Student: How does a small helical protein grip a mostly nonpolar patch of sheet bordered by polar side chains? The target is a PAS domain-containing protein from Denitrovibrio.

Target: MDDVCGAMVQMDLDGRIISWNQSAENILGFKEEEVLGINGVQNIFVNNVGDEDMLDVAKTGEVYYSFESYVRNSNGEMQPVALVTSPISDEEGTVTGVTILISNILLI

Starting 70-residue minibinder: SRRIRQIVEAAGNALPVVLRKEPRAEHVESYERVREAAEEIERNGGSADDFLASPAYIAFFRILRDVLRR

The predicted pose of the binder on its target:
Amino acid sequence: MDDVCGAMVQMDLDGRIISWNQSAENILGFKEEEVLGINGVQNIFVNNVGDEDMLDVAKTGEVYYSFESYVRNSNGEMQPVALVTSPISDEEGTVTGVTILISNILLI
Amino acid sequence: SRRIRQIVEAAGNALPVVLRKEPRAEHVESYERVREAAEEIERNGGSADDFLASPAYIAFFRILRDVLRR
């Protein structure tokens, strides 16, 4: 069946990983136990394109997206992915983190 | 169920961005089917991974790619 997308990662506003699903493990190679609590921005979602930071965009309440992104996988390789990042808000409407929806980019 | 809700919320937050670039009813309808699929999967005891593999979610993600990629 289709496997275009399905990875979901969540991070707090400091970039610490708080959720990592099976598809993220399949696509990027890290097990959840290896990444929970680690800074995802510094280790996985490294900025190598453009000026905007996904966390900075999320703090404004906006969606960040990039279909020309590269992330670091468990082999240390830069791997192309599609990212859609949406803020997570608490009951008061305050942004507390991000949900990152990740897909293999090259299924054109 | 909390994880499914967060995914639906993330998809829903992206819908206005899609509509600003391409305001078509079919994009709204695709998102509505994502919401319906989420409810059905929750009723059946399904997981967030089951939902992320669902045809409705995949179809909506492709809309995101096709519209926002440009």

Tutor: It has to cover nonpolar groups without stranding polar ones. All structures and binding effects here are a model's predictions, not measurements. Each variant is compared with the reference, the best design so far.

Student: The binder's Asn13, in helix 1, hydrogen-bonds to target Ser86. How does Asn13→Tyr affect the bound state?

Tutor: It is predicted to be greatly destabilised. No reliable pose emerges; the ring may be a poor substitute for a compact amide.

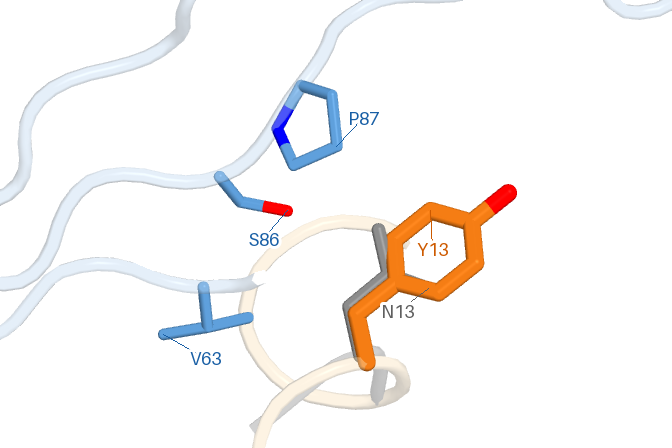
Asn13→Tyr overlaid on the reference pose near target Val63, Ser86 and Pro87, with the old side chain gray, the new orange and target residues blue. These views use one predicted model apiece and draw its polar contacts as dashes; the text counts only contacts that most of the models share.

Student: Binder Arg62, in helix 4, has no steady target contact. Does Arg62→Leu help, hurt or do nothing?

Tutor: It helps predicted binding and enters the reference. Leucine makes no steady contact either, so contacts don't explain the gain.

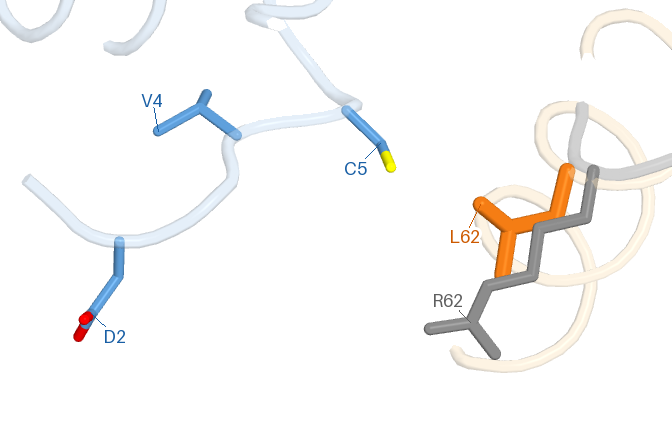
Arg62→Leu near target Asp2, Val4 and Cys5.

Student: Back at the hydrogen bond to target Ser86, is Asn13→Met tolerated without loss of affinity?

Tutor: No, predicted affinity falls sharply, and the binder's placement becomes uncertain. Methionine is flexible but probably cannot replace the amide's hydrogen bond.

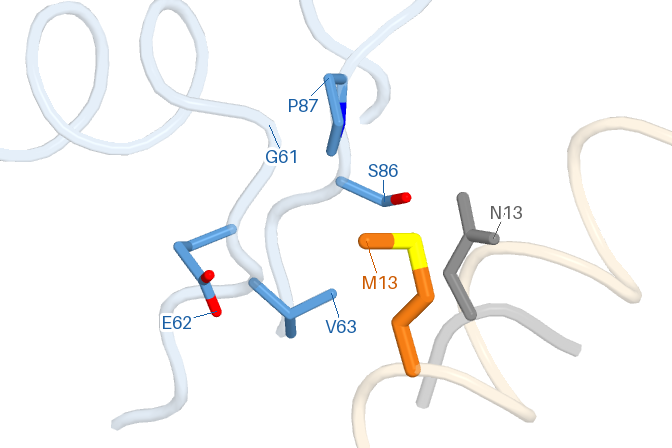
Asn13→Met near target Val63, Ser86 and Pro87.

Student: Binder Leu64, in helix 4, only grazes target Phe67 and Val84. Should I prioritize Leu64→Asn?

Tutor: No, expected binding drops steeply, with no dependable pose. Leucine may support the binder's own fold, which asparagine, polar and a poor helix former, could disturb.

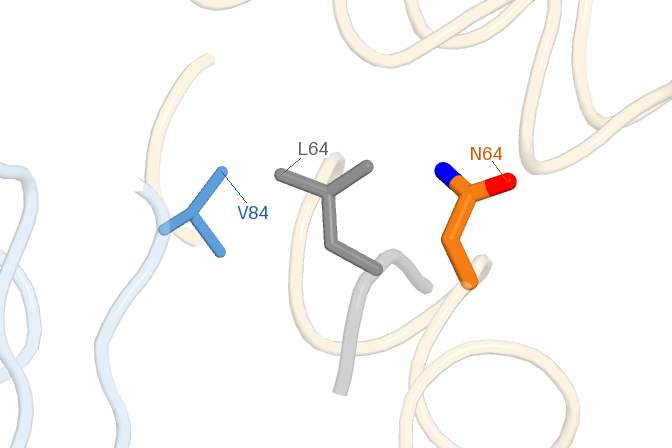
Leu64→Asn overlaid on the reference pose near target Val84.

Student: Binder Arg3, in helix 1, hydrogen-bonds to target Ser19. What does Arg3→Gln do to the bound state?

Tutor: The model has it stabilised, so the change is kept. Glutamine retains that bond and lies against target Met8. Binder Ala10 also gains contact with target Leu101, and binder Asp49 with target Gln22 and Ser23. The shorter, neutral side chain may allow closer seating.

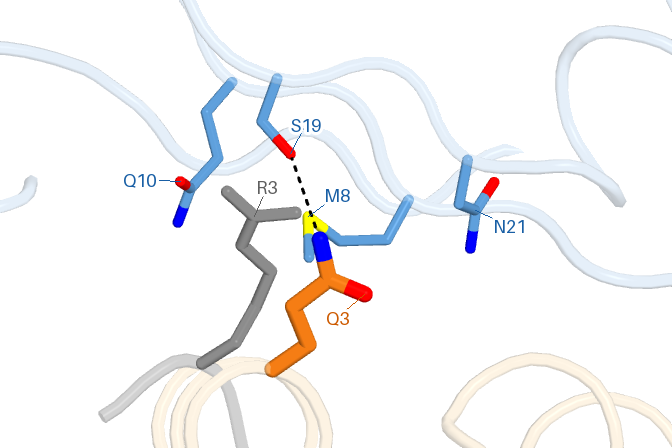
Arg3→Gln near target Met8, Gln10, Ser19 and Asn21.

Student: Binder Leu52, in helix 3, rests on target Gly6 and Ala7. How do you rate Leu52→Gln?

Tutor: It hurts badly in the prediction. Glutamine bonds to target Asn21, binder Asp49 loses that partner, and the pose shifts, taking binder Phe61 off target Ala82 and Val84. The new bond seems a poor trade for nonpolar packing.

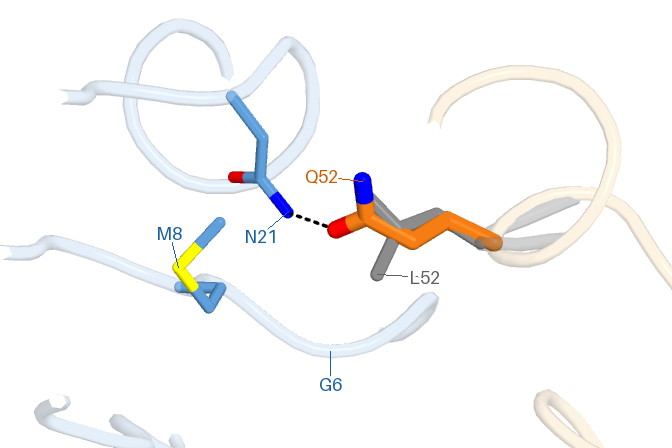
Leu52→Gln near target Gly6, Met8 and Asn21, with the old binder overlaid on the new pose.

Student: Binder Ala10, in helix 1, sits against target Thr99 and Leu101. Is Ala10→Glu tolerated?

Tutor: No, the predicted loss is large, and no credible pose remains. It probably forces a bigger, charged group into a tight, largely nonpolar spot.

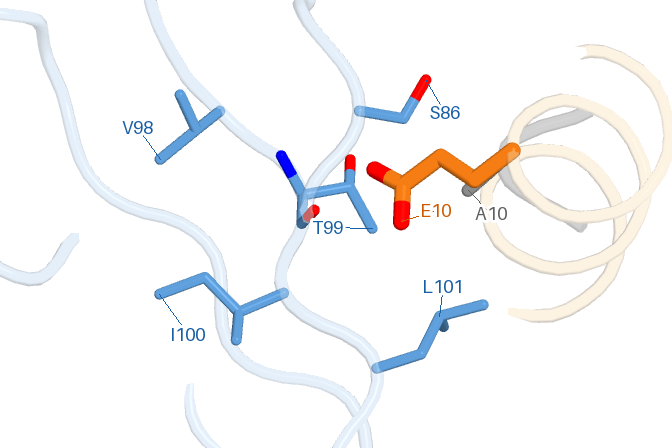
Ala10→Glu overlaid on the reference pose near target Ser86, Thr99 and Leu101.

Student: Binder Phe61, in helix 4, covers target Ala82, Val84, Leu101, Ser103 and Ile105. Is Phe61→Glu worth prioritizing?

Tutor: No, computed binding is far weaker. Glutamate manages only a hydrogen bond to target Ser103, unlikely to repay the lost packing and the cost of burying a charge.

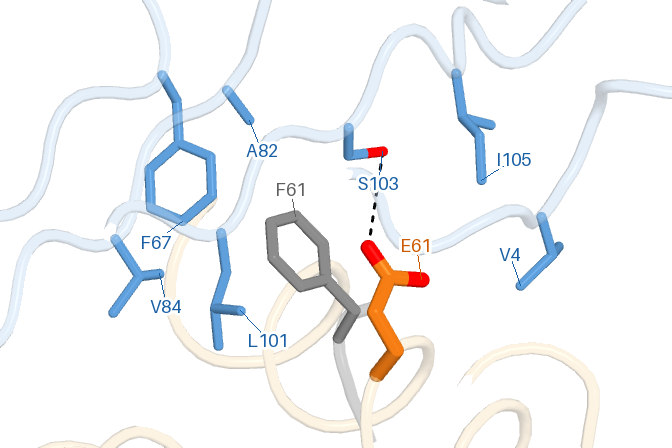
Phe61→Glu near target Ala82, Val84, Leu101, Ser103 and Ile105.

Student: Binder Leu68, ending helix 4, leans on target Tyr65 and Phe67. How would you characterise the impact of Leu68→Ile?

Tutor: The modelled bound state is essentially unaltered, so leucine stays. Isoleucine touches both rings, suggesting that a similar size and chemistry suffice.

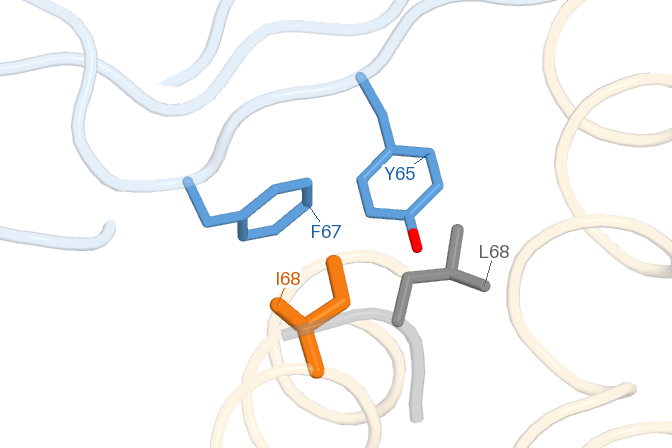
Leu68→Ile beside target Tyr65 and Phe67.

Student: Rate Ala10→Ile, Phe61→Trp and Leu68→Met together, at the nonpolar contacts just described.

Tutor: They hurt predicted binding severely. Ile10 adds target Ser86, Trp61 trades target Ile105 for Phe67, and Met68 keeps only target Tyr65. Binder Asn13 loses its bond to Ser86. Crowding is plausible, but no single change can be blamed.

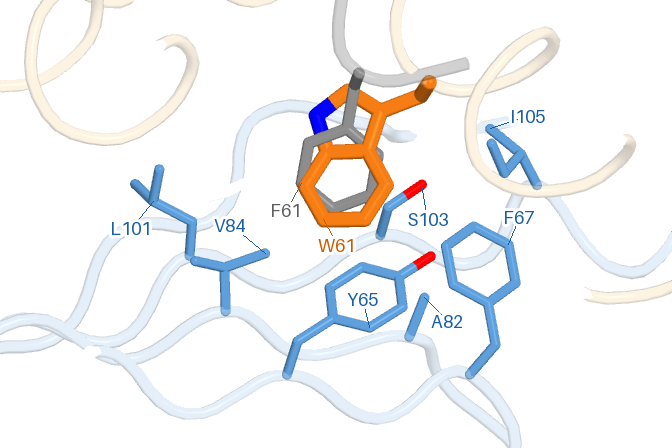
Phe61→Trp, from the combined variant, near target Phe67, Val84, Leu101 and Ile105.

Student: Binder Asp49, in helix 3, bonds to target Asn21 and Ser23 and touches Gln22. Binder Arg65, in helix 4, lies along target Phe67, Ile105 and Leu107. Are Asp49→Glu, Leu64→Val and Arg65→Gly tolerated together?

Tutor: No, modelled affinity drops heavily. Glu49 bonds to the target backbone at Gln22 and Ser23 but misses Asn21, Val64 just brushes target Val84, and Gly65 holds no steady contact. Glycine may also loosen the helix, though the effects cannot be separated.

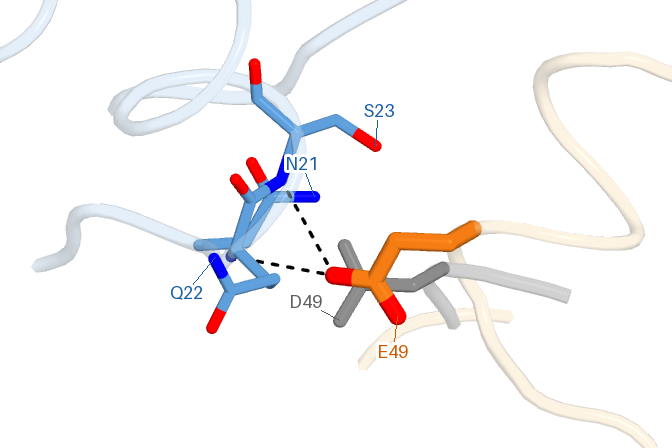
Asp49→Glu, from the combined variant, near target Asn21, Gln22 and Ser23.

Student: Binder Pro16, in helix 1, and Ser54, in a loop, lack steady target contacts, while Arg69, past helix 4, touches target Phe67. Should I prioritize Pro16→Lys with Ser54→Thr and Arg69→Tyr?

Tutor: Yes, predicted binding rises, and all three join the reference. Tyr69 packs against target Phe67, Glu68 and Leu106 and hydrogen-bonds to Glu68; Lys16 and Thr54 make no lasting contact. A ring with a hydroxyl seems suited to this mixed edge, but replacing a helical proline could also contribute.

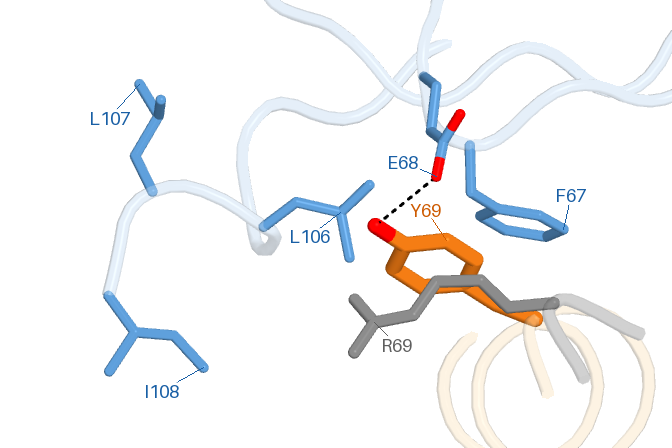
Arg69→Tyr, from the combined variant, near target Phe67, Glu68 and Leu106.

Student: Binder Leu52 now rests on target Gly6. What does Leu52→Arg do to the bound state?

Tutor: It is strongly destabilised in the model, which finds no convincing pose. A long, charged side chain probably fits poorly so near the target backbone.

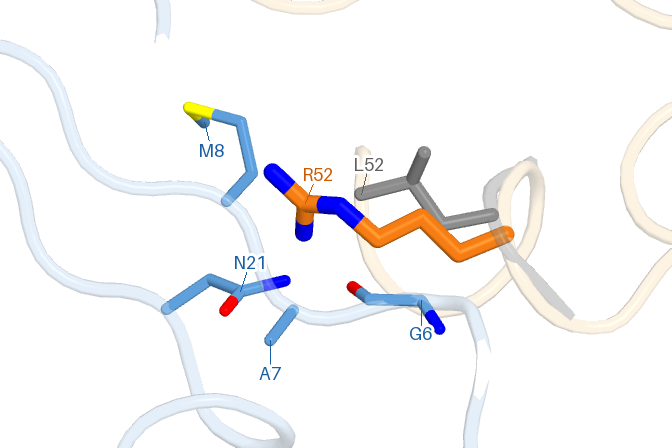
Leu52→Arg overlaid on the reference pose near target Gly6, Ala7, Met8 and Asn21.

Student: How do you rate Asn13→Thr, at the hydrogen bond to target Ser86?

Tutor: It hurts predicted binding greatly. Threonine touches target Val63 and Ser86 without forming that bond. Alongside tyrosine and methionine, this suggests that asparagine's particular reach and bonding geometry matter.

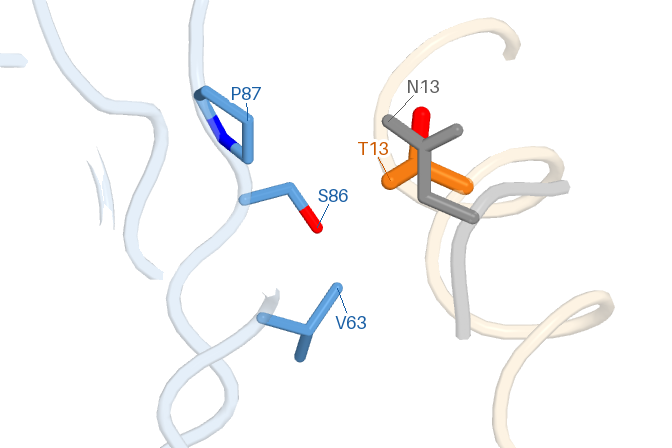
Asn13→Thr near target Val63, Ser86 and Pro87.

Student: Is Leu68→Trp tolerated where the leucine meets target Tyr65 and Phe67?

Tutor: No, expected affinity falls. Tryptophan keeps both and adds target Ser66 and Glu68, but binder Tyr69 loses its bond to Glu68, and binder Phe61 leaves target Ile105. The bulk apparently disturbs neighbouring contacts.

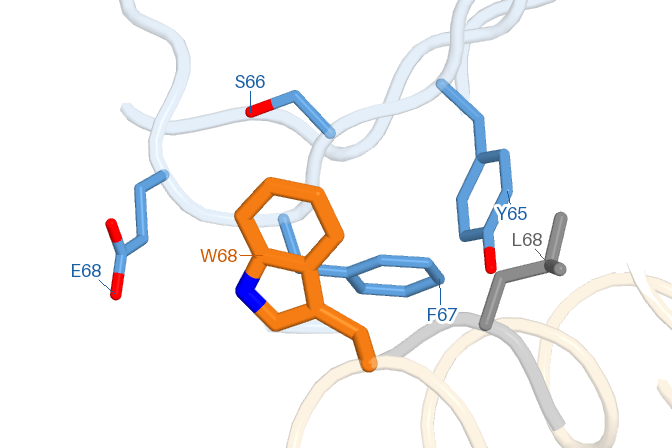
Leu68→Trp near target Tyr65, Ser66, Phe67 and Glu68.

Student: Should I prioritize Leu52→Tyr, at the contact with target Gly6?

Tutor: No, predicted binding is much weaker. Tyrosine touches target Gly6, Ala7 and Ser23 and bonds to Asn21 and the Met8 backbone. Yet binder Asp49 loses its bonds to Asn21 and the Gln22 backbone, and binder Gln3 its bond to target Ser19. Like glutamine, tyrosine seems to compete with Asp49.

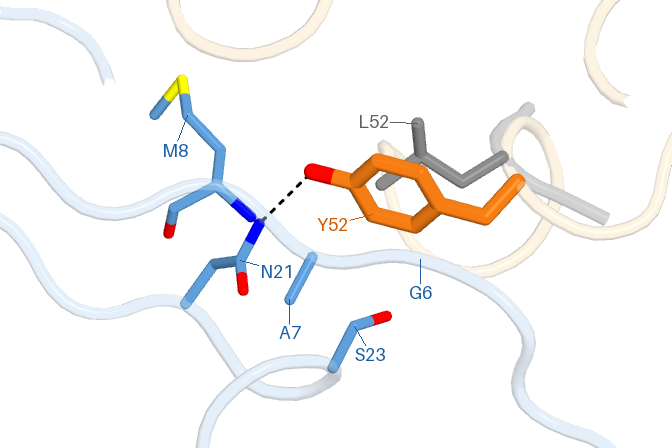
Leu52→Tyr near target Gly6, Met8, Asn21 and Ser23, with the old binder overlaid on the new pose.

Student: Binder Gln3 bonds to target Ser19. How does Gln3→His affect the bound state?

Tutor: It is predicted to be about as stable, so glutamine stays. Histidine drops the bond and rests on target Met8, suggesting that this bond is replaceable.

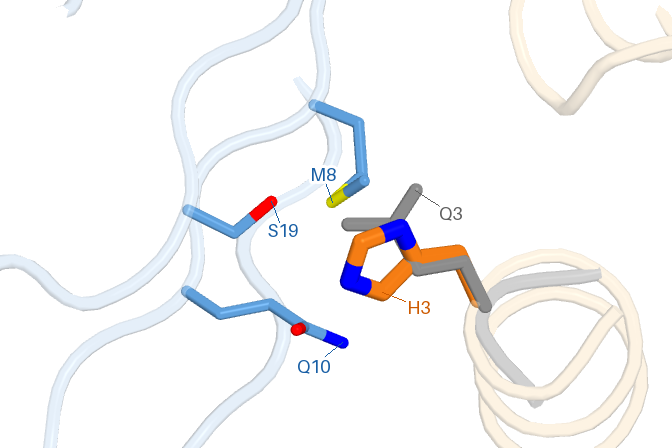
Gln3→His near target Met8, Gln10 and Ser19.

Student: Binder Phe51, in helix 3, has no steady target contact, Leu52 touches target Gly6, and Tyr69 holds target Phe67, Glu68 and Leu106. Rate Phe51→Leu with Leu52→Gln and Tyr69→Arg.

Tutor: The set hurts computed binding. Leu51 makes no steady contact, Gln52 again takes target Asn21 from binder Asp49, and Arg69 only skims target Ile105 and Leu107. That fits the earlier glutamine result, although each change's share is unresolved.

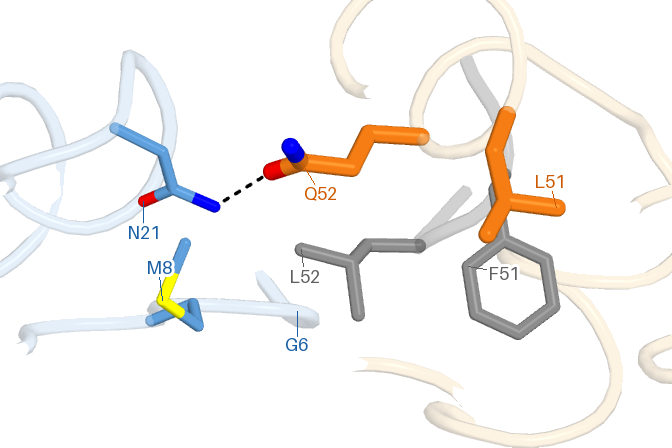
Leu52→Gln and Phe51→Leu, from the combined variant, near target Gly6, Met8 and Asn21.

Student: Which design is best overall?

Tutor: The one carrying Arg3→Gln, Pro16→Lys, Ser54→Thr, Arg62→Leu and Arg69→Tyr. Its predicted binding is far better than the start's, with a confidently modelled interface in which Leu62 now touches target Ile105.

Final design: SRQIRQIVEAAGNALKVVLRKEPRAEHVESYERVREAAEEIERNGGSADDFLATPAYIAFFLILRDVLYR

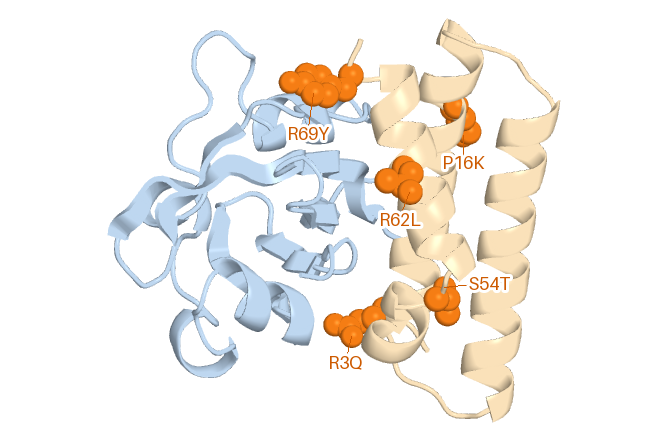
The final complex, target pale blue and binder pale orange, with side chains that differ from the start as orange spheres.

Student: What does this target want from a binder?

Tutor: The predictions favor a nonpolar centre: binder Phe61 over target Ala82, Val84, Leu101 and Ile105, small Ala10 against target Thr99, and Leu64 probably supporting the fold. They favor leucine at binder position 52 on target Gly6, and leucine or isoleucine at 68 on target Tyr65 and Phe67.

Around that, they favor binder Asn13 bonding to target Ser86, glutamine or histidine at 3, and leucine at 62. Binder Asp49 at target Asn21, Arg65 along target Phe67, and Tyr69 at target Glu68 also look useful, though none is changed alone.

They argue against charge at binder positions 10, 52 and 61, asparagine at 64, tryptophan at 68, and new contacts that displace existing hydrogen bonds.